Changing a nanobody against LolA

The target is the outer membrane lipoprotein carrier protein LolA from Spirochaetota.

Target sequence: MKISRKAAFLQIILLIIMMLNSDASAFRFDFTTVSDIVDNIKKRFSKIDSYQANFTIVSEKMGKTKQQTGIIRYKADNKLSIEFTQPYGQKIVSNGRMMWIYIPSMNVVAEQDLNPDSGIFSPGTKSGLNWLFSKYHYRFDSKDQPAAQEDGTKEYTLFLKQKESRRGFRKLKLWVTEKYFIVRARGETTSGKTIDITFSNLKIDAGLSNSMFKFDIPARARVIKNPMIAEE

Starting nanobody, numbered sequentially along the chain: QVKLQESGGGLVQPGESLTLSCAVSVRTLRIILIGWYRQAPGKQREMVASIFDDGLLVYLDSVKGRFTVSRDNTKNTVKLQMNSLKPEDTAIYYCNAILRSRYLSNTYWGQGTQVTVSS

Here is the predicted structure of the unmutated complex.
């Protein structure tokens, strides 16, 4: 009985066909993980010297809603400026070592030391972003990512849950573009307040000066020192 | 290219009604938030009513129960029904929208429409 070269040749062809069919890796099994998205958000942010954006905050508690607007500015590594246009004149400023919260209607300034051991961070900064992802479990909000919106645009949606029960946001949802910008965040606080933040008019590396992150306490303002408790 | 076109302003007597309308010139951008601001002479611009893409409504406290904001997605418009108008409602009313492109969101303003409630 002969096993011919033609039978061996057919076996080789069948193996090649099976490899081509099994190499129908058009059904690719490697996919973007939530860890990949978080790493890319951090990487994107680490390359930014400065940013400026408009923000709109809608908060709701027990059926009562309000809307706040303003401009956020960041400069590397931990300088932050938040100027509200509604309520007009309210400011939050950090130079990386101190944070000032100015409430002009009360003529009050809260002056807060930003000590890493205290656990108080400016959330719009590199350190605040790193802290956020260290203190929360995170996953994709749904199985199909990036998620299609009603208009057909696609965004990654991340769900974040506190690792340890404490004050602040119990749960967060982040909307992240395919270029790894966080364009919206929604949170539920432990007190039952819902806060939704939308960012717009983002400008990156626009040459913001250090003087934008200085705060001169008004001479007649009442100063409250270190009023914040860690975790918020 | 993006334009917000207001209409419906005018002069009315106290207690009367007006409907403002704002048309968004493009349909290729998702409306995240759209609504109305007003500015009276010598005052800061203030939010009057807004509607989110998920249907959440936000109103200035002094207009709750008198004003109603609504969207018509088929006409790509937002409307402000203003009832029981008072002299203190006199202002320029601006349409404002946050529109989402593929990667970023931007804020747009209309040119404003005058509402005058005579005393």
């Amino acid at each position: 009985m002969k096993i011919s070269r033609k039978a061996a040749f057919l076996q080789i062809i069948l193996l090649i066909i099976m490899m081509l069919n099994s190499d129908a890796s058009a059904f690719r099994f490697d996919f973007t993980t939530v860890s990949d998205i978080v790493d890319n958000i951090k990487k994107r942010f680490s390359k930014i010297d400065s940013y400026q954006a408009n923000f709109t905050i809608v908060s709701e508690k027990m059926g009562k809603t309000k809307q706040q607007t303003g401009i956020i500015r960041y400069k590397a590594d931990n300088k932050l400026s938040i100027e509200f246009t509604q309520p007009y004149g309210q400011k939050i400023v950090s130079n990386g070592r101190m944070m000032w919260i100015y409430i002009p209607s009360m003529n009050v300034v809260a002056e807060q030391d930003l000590n890493p051991d205290s656990g108080i961070f400016s959330p719009g900064t590199k350190s605040g972003l790193n802290w956020l992802f260290s203190k929360y479990h995170y996953r994709f909000d749904s199985k199909d990512q990036p998620a299609a919106q009603e208009d057909g645009t696609k965004e990654y949606t991340l769900f974040l849950k506190q690792k340890e029960s404490r004050r602040g946001f119990r749960k967060l949802k982040l909307w992240v573009t395919e270029k790894y910008f966080i364009v919206r965040a929604r949170g539920e606080t432990t007190s039952g307040k819902t806060i939704d933040i939308t960012f717009s008019n983002l400008k990156i590396d626009a040459g913001l000066s250090n003087s934008m992150f200085k705060f001169d306490i008004p001479a007649r303002a009442r100063v409250i020192k270190n009023p914040m408790i860690a975790e918020e | 290219q993006v334009k917000l076109q207001e209409s419906g302003g005018g002069l009315v007597q106290p207690g009367e009604s007006l409907t403002l309308s704002c048309a968004v010139s493009v349909r290729t951008l998702r409306i995240i938030l759209i609504g109305w601001y007003r500015q009276a002479p010598g005052k800061q611009r203030e939010m009057v009513a807004s509607i989110f893409d998920d249907g959440l409504l936000v109103y200035l406290d002094s207009v709750k129960g008198r004003f109603t904001v609504s969207r018509d997605n088929t006409k790509n418009t937002v409307k402000l029904q203003m009832n029981s108008l008072k002299p203190e409602d006199t202002a320029i009313y601006y349409c404002n929208a946050i529109l989402r492109s593929r990667y970023l969101s931007n804020t747009y303003w209309g040119q404003g429409t005058q509402v005058t409630v005579s005393s």

All structures and binding effects described here come from computation, not measurement.

Is the Leu57Lys variant better, worse or the same at binding LolA as its parent, the starting nanobody?

Prediction: Far worse. In the binder's CDR2 loop, Leu57 grazes target Thr65, whereas lysine finds no steady partner. The binder's neighboring Val58 also loses its packing against target Lys66, so the new charge may unsettle this stretch.

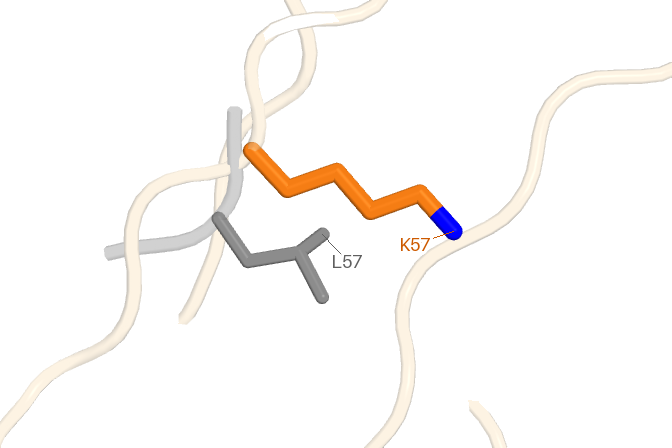
Leu57Lys, with the old side chain gray and the new one orange; target residues are blue in close-ups, but none is near enough here. The close-ups each come from a single predicted structure, whose polar contacts are dashed; the description keeps to bonds found in a majority of the models.

Imagine the parent with Tyr103Thr+Thr107His. How does its affinity compare?

Prediction: Much lower. In the parent's CDR3, Tyr103 rests against target Lys179, and Thr107 hydrogen-bonds to target Ser200 and Asn201. The variant cannot be placed reliably on LolA, so its contacts are unknown, and this step cannot separate the two changes.

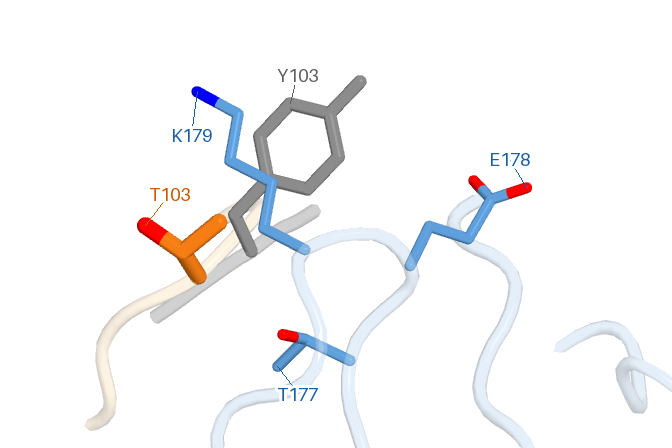
Tyr103Thr with target Thr177, Glu178 and Lys179.

Does Ile32Thr+Tyr103Phe bind more tightly or more loosely than the parent?

Prediction: More loosely. Binder position 32, in CDR1, still brushes target Arg184 and Thr198, and Phe103 still meets target Lys179. Elsewhere, amid some new contacts, binder Tyr37 and Ser50 lose their hydrogen bonds to target Gln67. Those losses may matter, but neither change can be singled out.

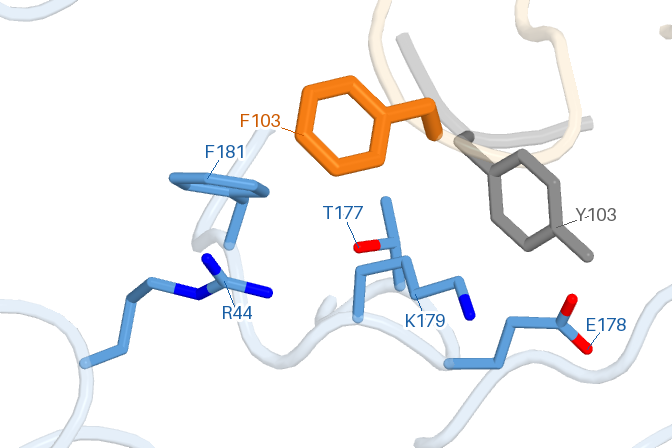
Tyr103Phe with target Arg44, Thr177, Glu178, Lys179 and Phe181.

Is Leu56Tyr better, worse or the same for binding?

Prediction: Far worse than the parent. CDR2's Leu56 lightly touches target Val58 and Thr65, while tyrosine skims the target's charged Glu60, Arg184, Arg186 and Asp196. Binder Leu33 loses its packing on target Thr56, and binder Met47 and Ser50 lose hydrogen bonds. Despite gains elsewhere, the large ring seems to disturb the fit.

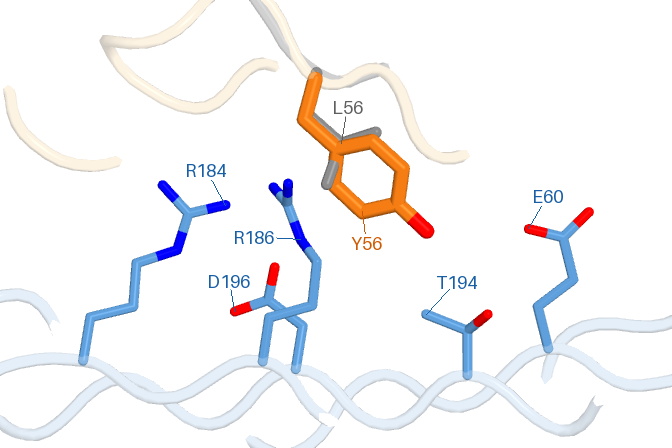
Leu56Tyr, with the old binder laid onto the new pose, beside target Glu60, Arg184, Arg186 and Asp196.

Suppose the parent carries Leu56Asn instead. What happens to affinity?

Prediction: It falls. Asparagine also leaves target Val58 and Thr65, only grazing target Arg186 and Asp196. New polar contacts form elsewhere, but binder Met47 and Ser50 again lose their hydrogen bonds. The amide may favor this charged patch without finding a firm partner there.

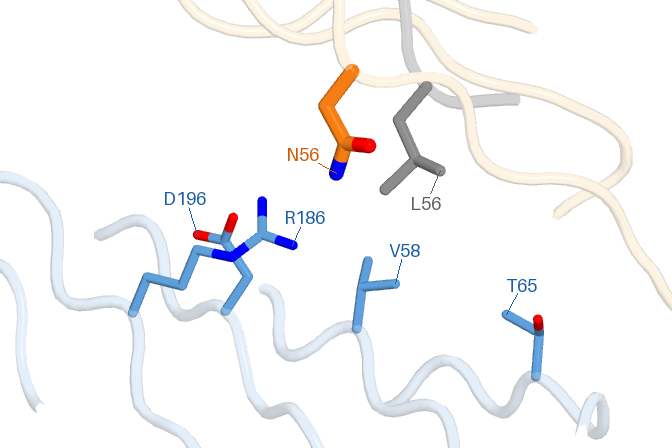
Leu56Asn with target Val58, Thr65, Arg186 and Asp196.

Does Ser101Gly+Leu104Glu tighten or loosen binding?

Prediction: It tightens binding, and this variant becomes the parent. CDR3 position 101 has no steady target contact before or after. Binder Leu104 packs against target Phe181 and Leu202, whereas glutamate only skims target Thr177, Val183 and Leu202. The contacts do not explain the gain. Glycine might ease the loop's turn, or glutamate might suit a partly exposed site, but neither is tested alone.

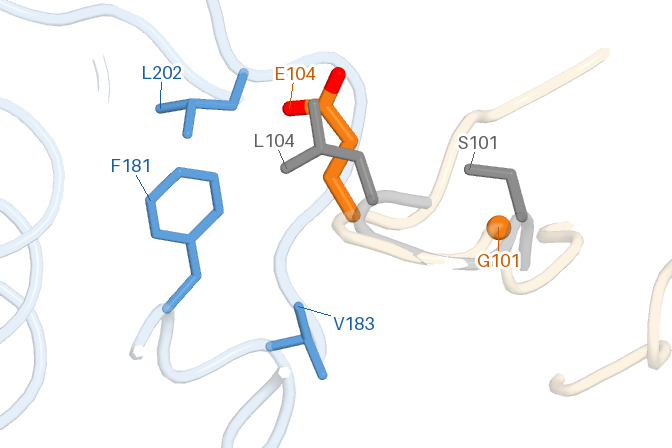
Ser101Gly+Leu104Glu with target Phe181, Val183 and Leu202.

Is Leu29Ala better, worse or the same as this new parent?

Prediction: Far worse. CDR1's Leu29 brushes target Asp151, and alanine brushes target Glu150 instead. Next door, binder Arg30 loses its packing against target Gln149 and its salt bridge to target Glu155. Leucine may therefore help by holding the loop in shape, though it hardly meets LolA itself.

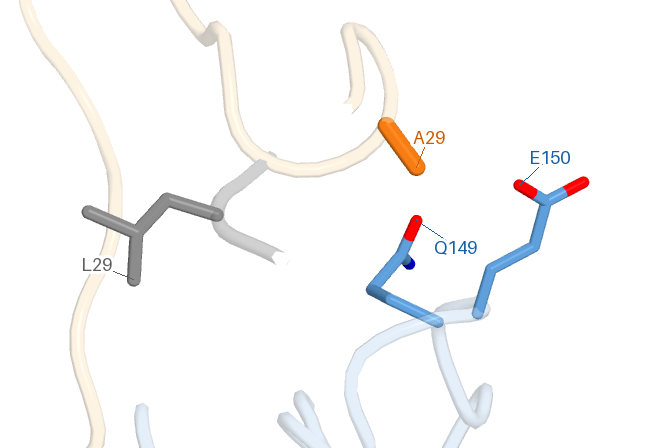
Leu29Ala, with the old binder laid onto the new pose, beside target Gln149 and Glu150.

Imagine Arg30Ser as the only difference from the parent. How does affinity compare?

Prediction: Much lower. Binder Arg30 lies against target Gln149 and Asp151, makes a backbone hydrogen bond to the latter, and pairs with target Glu155. Serine keeps only a faint touch on Gln149. This acidic patch appears to call for arginine's reach and positive charge.

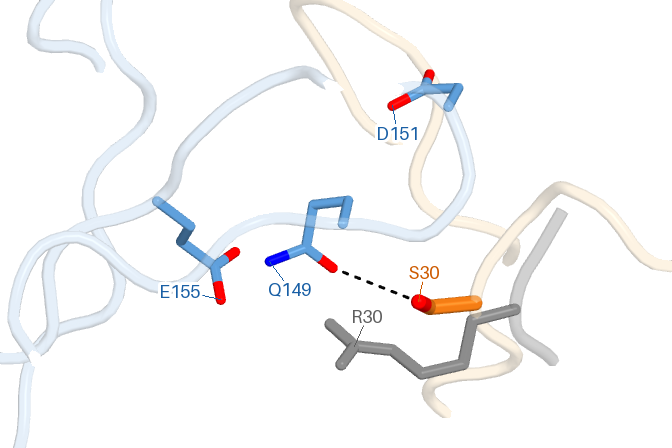
Arg30Ser with target Gln149, Asp151 and Glu155.

Does Thr107His on its own bind more tightly or more loosely than the parent?

Prediction: Far more loosely. Histidine keeps this CDR3 position's backbone hydrogen bond to target Asn201 but drops threonine's bond to target Ser200. The missing bond need not be the cause, since the bulkier ring may simply fit poorly against the target strand.

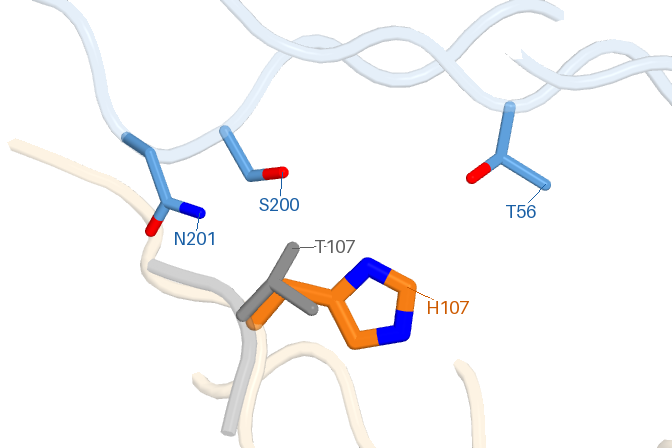
Thr107His with target Thr56, Ser200 and Asn201.

Is Leu56Thr better, worse or the same for binding?

Prediction: Better, and the change is carried forward. Like leucine, threonine sits lightly against target Val58 and Thr65. Beside it, binder Leu57 gains a backbone hydrogen bond to target Thr65, and binder Val58 packs against target Lys66. Small and branched near the backbone, threonine favors extended chains and may align CDR2 with the target strand.

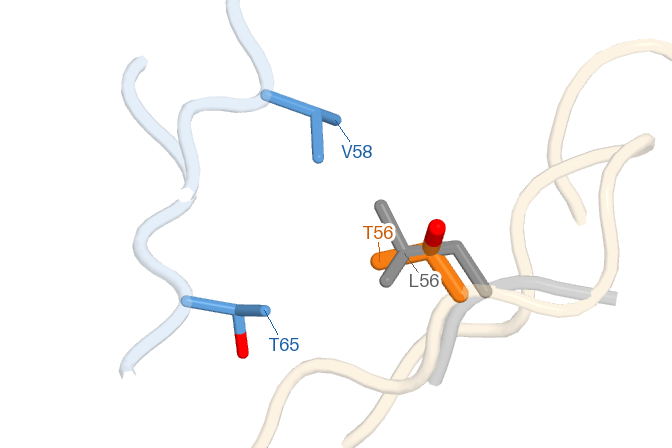
Leu56Thr with target Val58 and Thr65.

Suppose this parent also carries Phe52Leu. How does its affinity compare?

Prediction: Higher, making this the new parent. CDR2's Phe52 packs against target Val58, Arg184 and Asp196, and leucine keeps all but Arg184. A smaller, more flexible hydrophobic side chain may cover the valine without crowding its charged neighbors, though the contacts alone do not show why it helps.

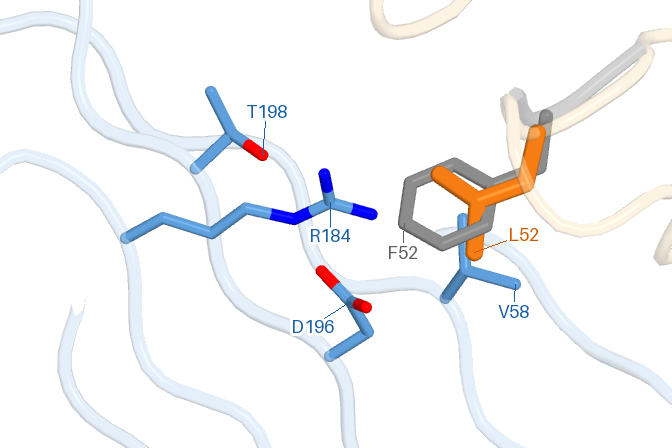
Phe52Leu with target Val58, Arg184, Asp196 and Thr198.

Does Arg100Tyr hold LolA more tightly or more loosely than the parent does?

Prediction: Far more loosely. CDR3's Arg100 forms a salt bridge with target Glu155. Tyrosine trades it for packing against target Val183, while binder Ile32 gains contact with target Arg184. The added packing apparently cannot replace the charge pair.

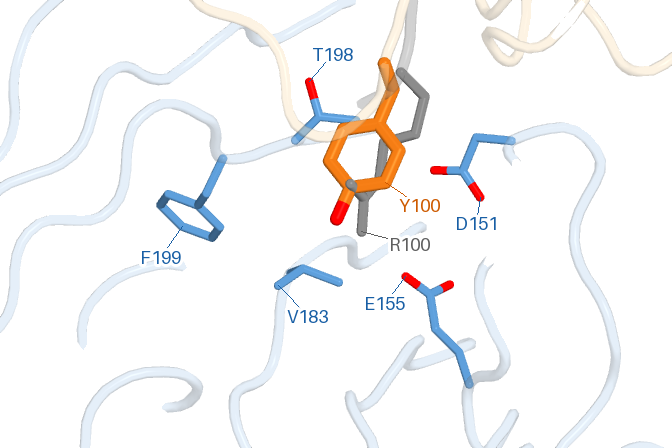
Arg100Tyr, with the old binder laid onto the new pose, beside target Asp151, Glu155 and Val183.

Is Leu33Met better, worse or the same for binding?

Prediction: About the same, so the parent stays. CDR1's Leu33 rests on target Thr56, and the longer methionine also reaches target Val58 and Gln67. The wider contact brings no clear benefit, perhaps because holding a flexible side chain still has its own cost.

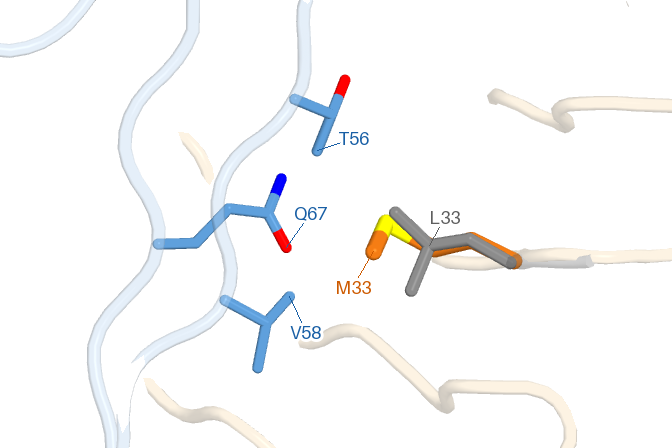
Leu33Met with target Thr56, Val58 and Gln67.

Imagine the parent with Ile32Lys+Ile98Ala. What happens to affinity?

Prediction: It drops sharply. Lysine preserves binder Ile32's packing against target Thr198, but alanine in CDR3 loses Ile98's hold on target Thr56 and Thr198. A gap over these strands is a plausible cause, as is a new positive charge near target Arg184. This step cannot distinguish them.

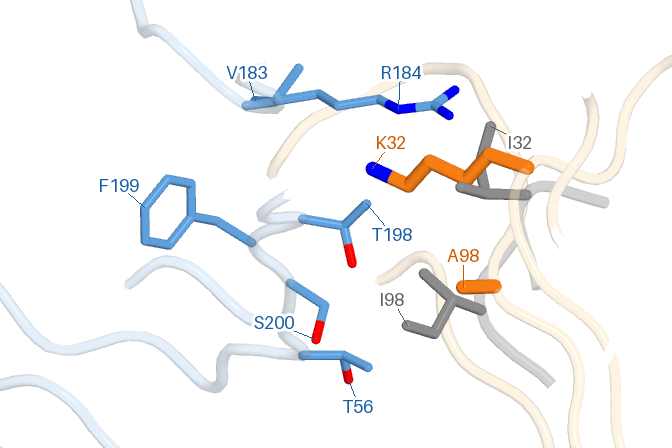
Ile32Lys+Ile98Ala with target Thr56, Arg184, Thr198 and Ser200.

Does Thr28Asn+Ile32Tyr tighten or loosen binding?

Prediction: It loosens binding greatly. In CDR1, position 28 moves its light contact from target Asp151 to Glu150, and position 32 loses target Thr198. The binder shifts, its Arg30 parts from target Glu155, and its Arg100 approaches the like-charged target Arg184. A new salt bridge from binder Arg102 to target Asp151 seems insufficient compensation. Either change could be responsible.

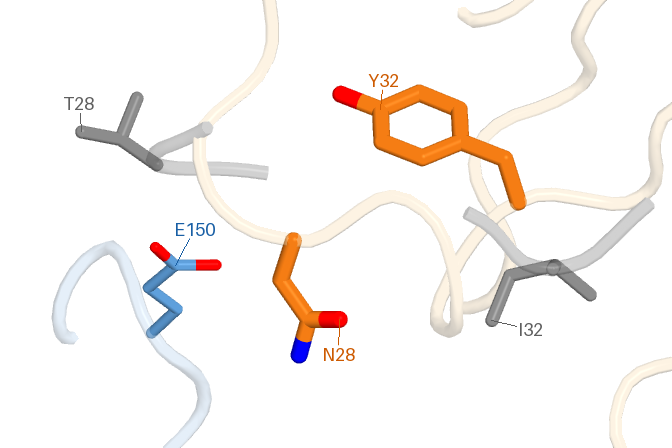
Thr28Asn+Ile32Tyr, with the old binder laid onto the new pose, beside target Glu150.

Is Thr107Asn better, worse or the same as the parent?

Prediction: About the same, and threonine stays. Like histidine, asparagine keeps the backbone hydrogen bond to target Asn201 and loses the bond to target Ser200. That bond thus looks dispensable, which points to size or shape as histidine's problem.

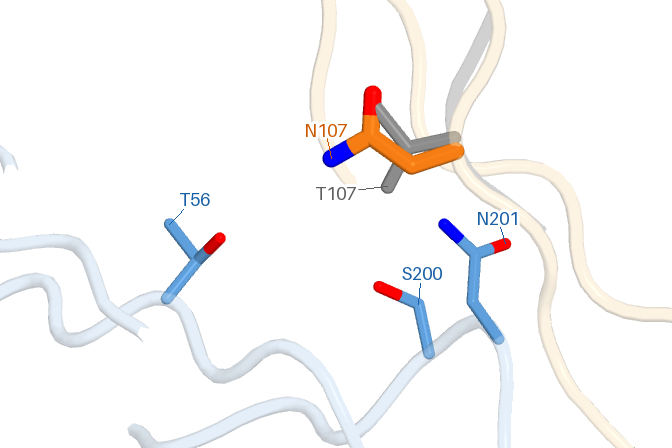
Thr107Asn with target Thr56, Ser200 and Asn201.

Suppose the binder differs from the parent only by Thr56Arg. How does affinity compare?

Prediction: Roughly unchanged, so the parent is kept. Binder Thr56 grazes target Val58, Glu60 and Thr65. Arginine forms salt bridges with target Glu60 and Asp196 and a hydrogen bond to target Thr194. However, it lies near target Arg186, binder Asp54 nears target Asp196, and binder Leu33 loses its packing. Repulsion and lost contact may cancel the gains.

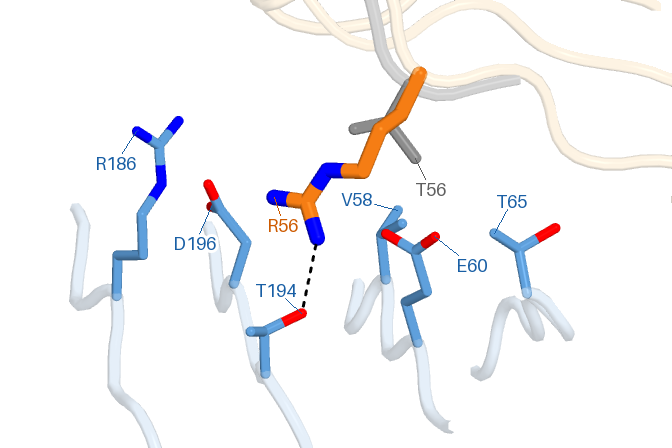
Thr56Arg with target Glu60, Arg186, Thr194 and Asp196.

The best design overall carries Phe52Leu+Leu56Thr+Ser101Gly+Leu104Glu. Its interface is modelled with confidence, and it is predicted to bind far better than the starting nanobody.

Final sequence: QVKLQESGGGLVQPGESLTLSCAVSVRTLRIILIGWYRQAPGKQREMVASILDDGTLVYLDSVKGRFTVSRDNTKNTVKLQMNSLKPEDTAIYYCNAILRGRYESNTYWGQGTQVTVSS

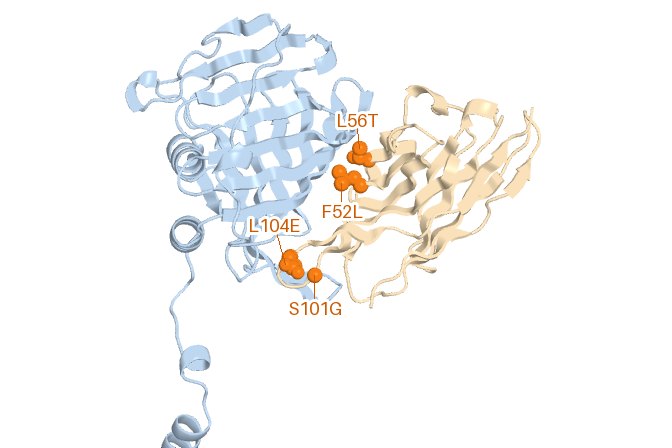
The final complex, with LolA pale blue, the binder pale orange and the side chains that differ from the start as orange spheres.

What does LolA want from a binder? The predictions favor matched charges around a closely packed center. Binder Arg30 and Arg100 pair with target Glu155, and replacing either is costly. In the final model, binder Asp53, Asp54 and Arg102 also pair with target Arg184, Arg186 and Glu178, respectively, though none is varied. Aliphatic side chains at binder positions 32, 33, 52 and 98 cover target Thr56, Val58 and Thr198, with leucine preferred over phenylalanine at 52. Binder Tyr37 and Ser50 hydrogen-bond to target Gln67, while backbone bonds tie CDR2 to target Thr65 and CDR3 to target Asn201.

On the binder, the predictions also favor leucine at 29, threonine or arginine at 56, a compact polar residue at 107, and Gly101 together with Glu104. They argue against shortening 29 or 30, removing the charge at 100, and placing tyrosine or asparagine at 56, lysine at 57 or histidine at 107.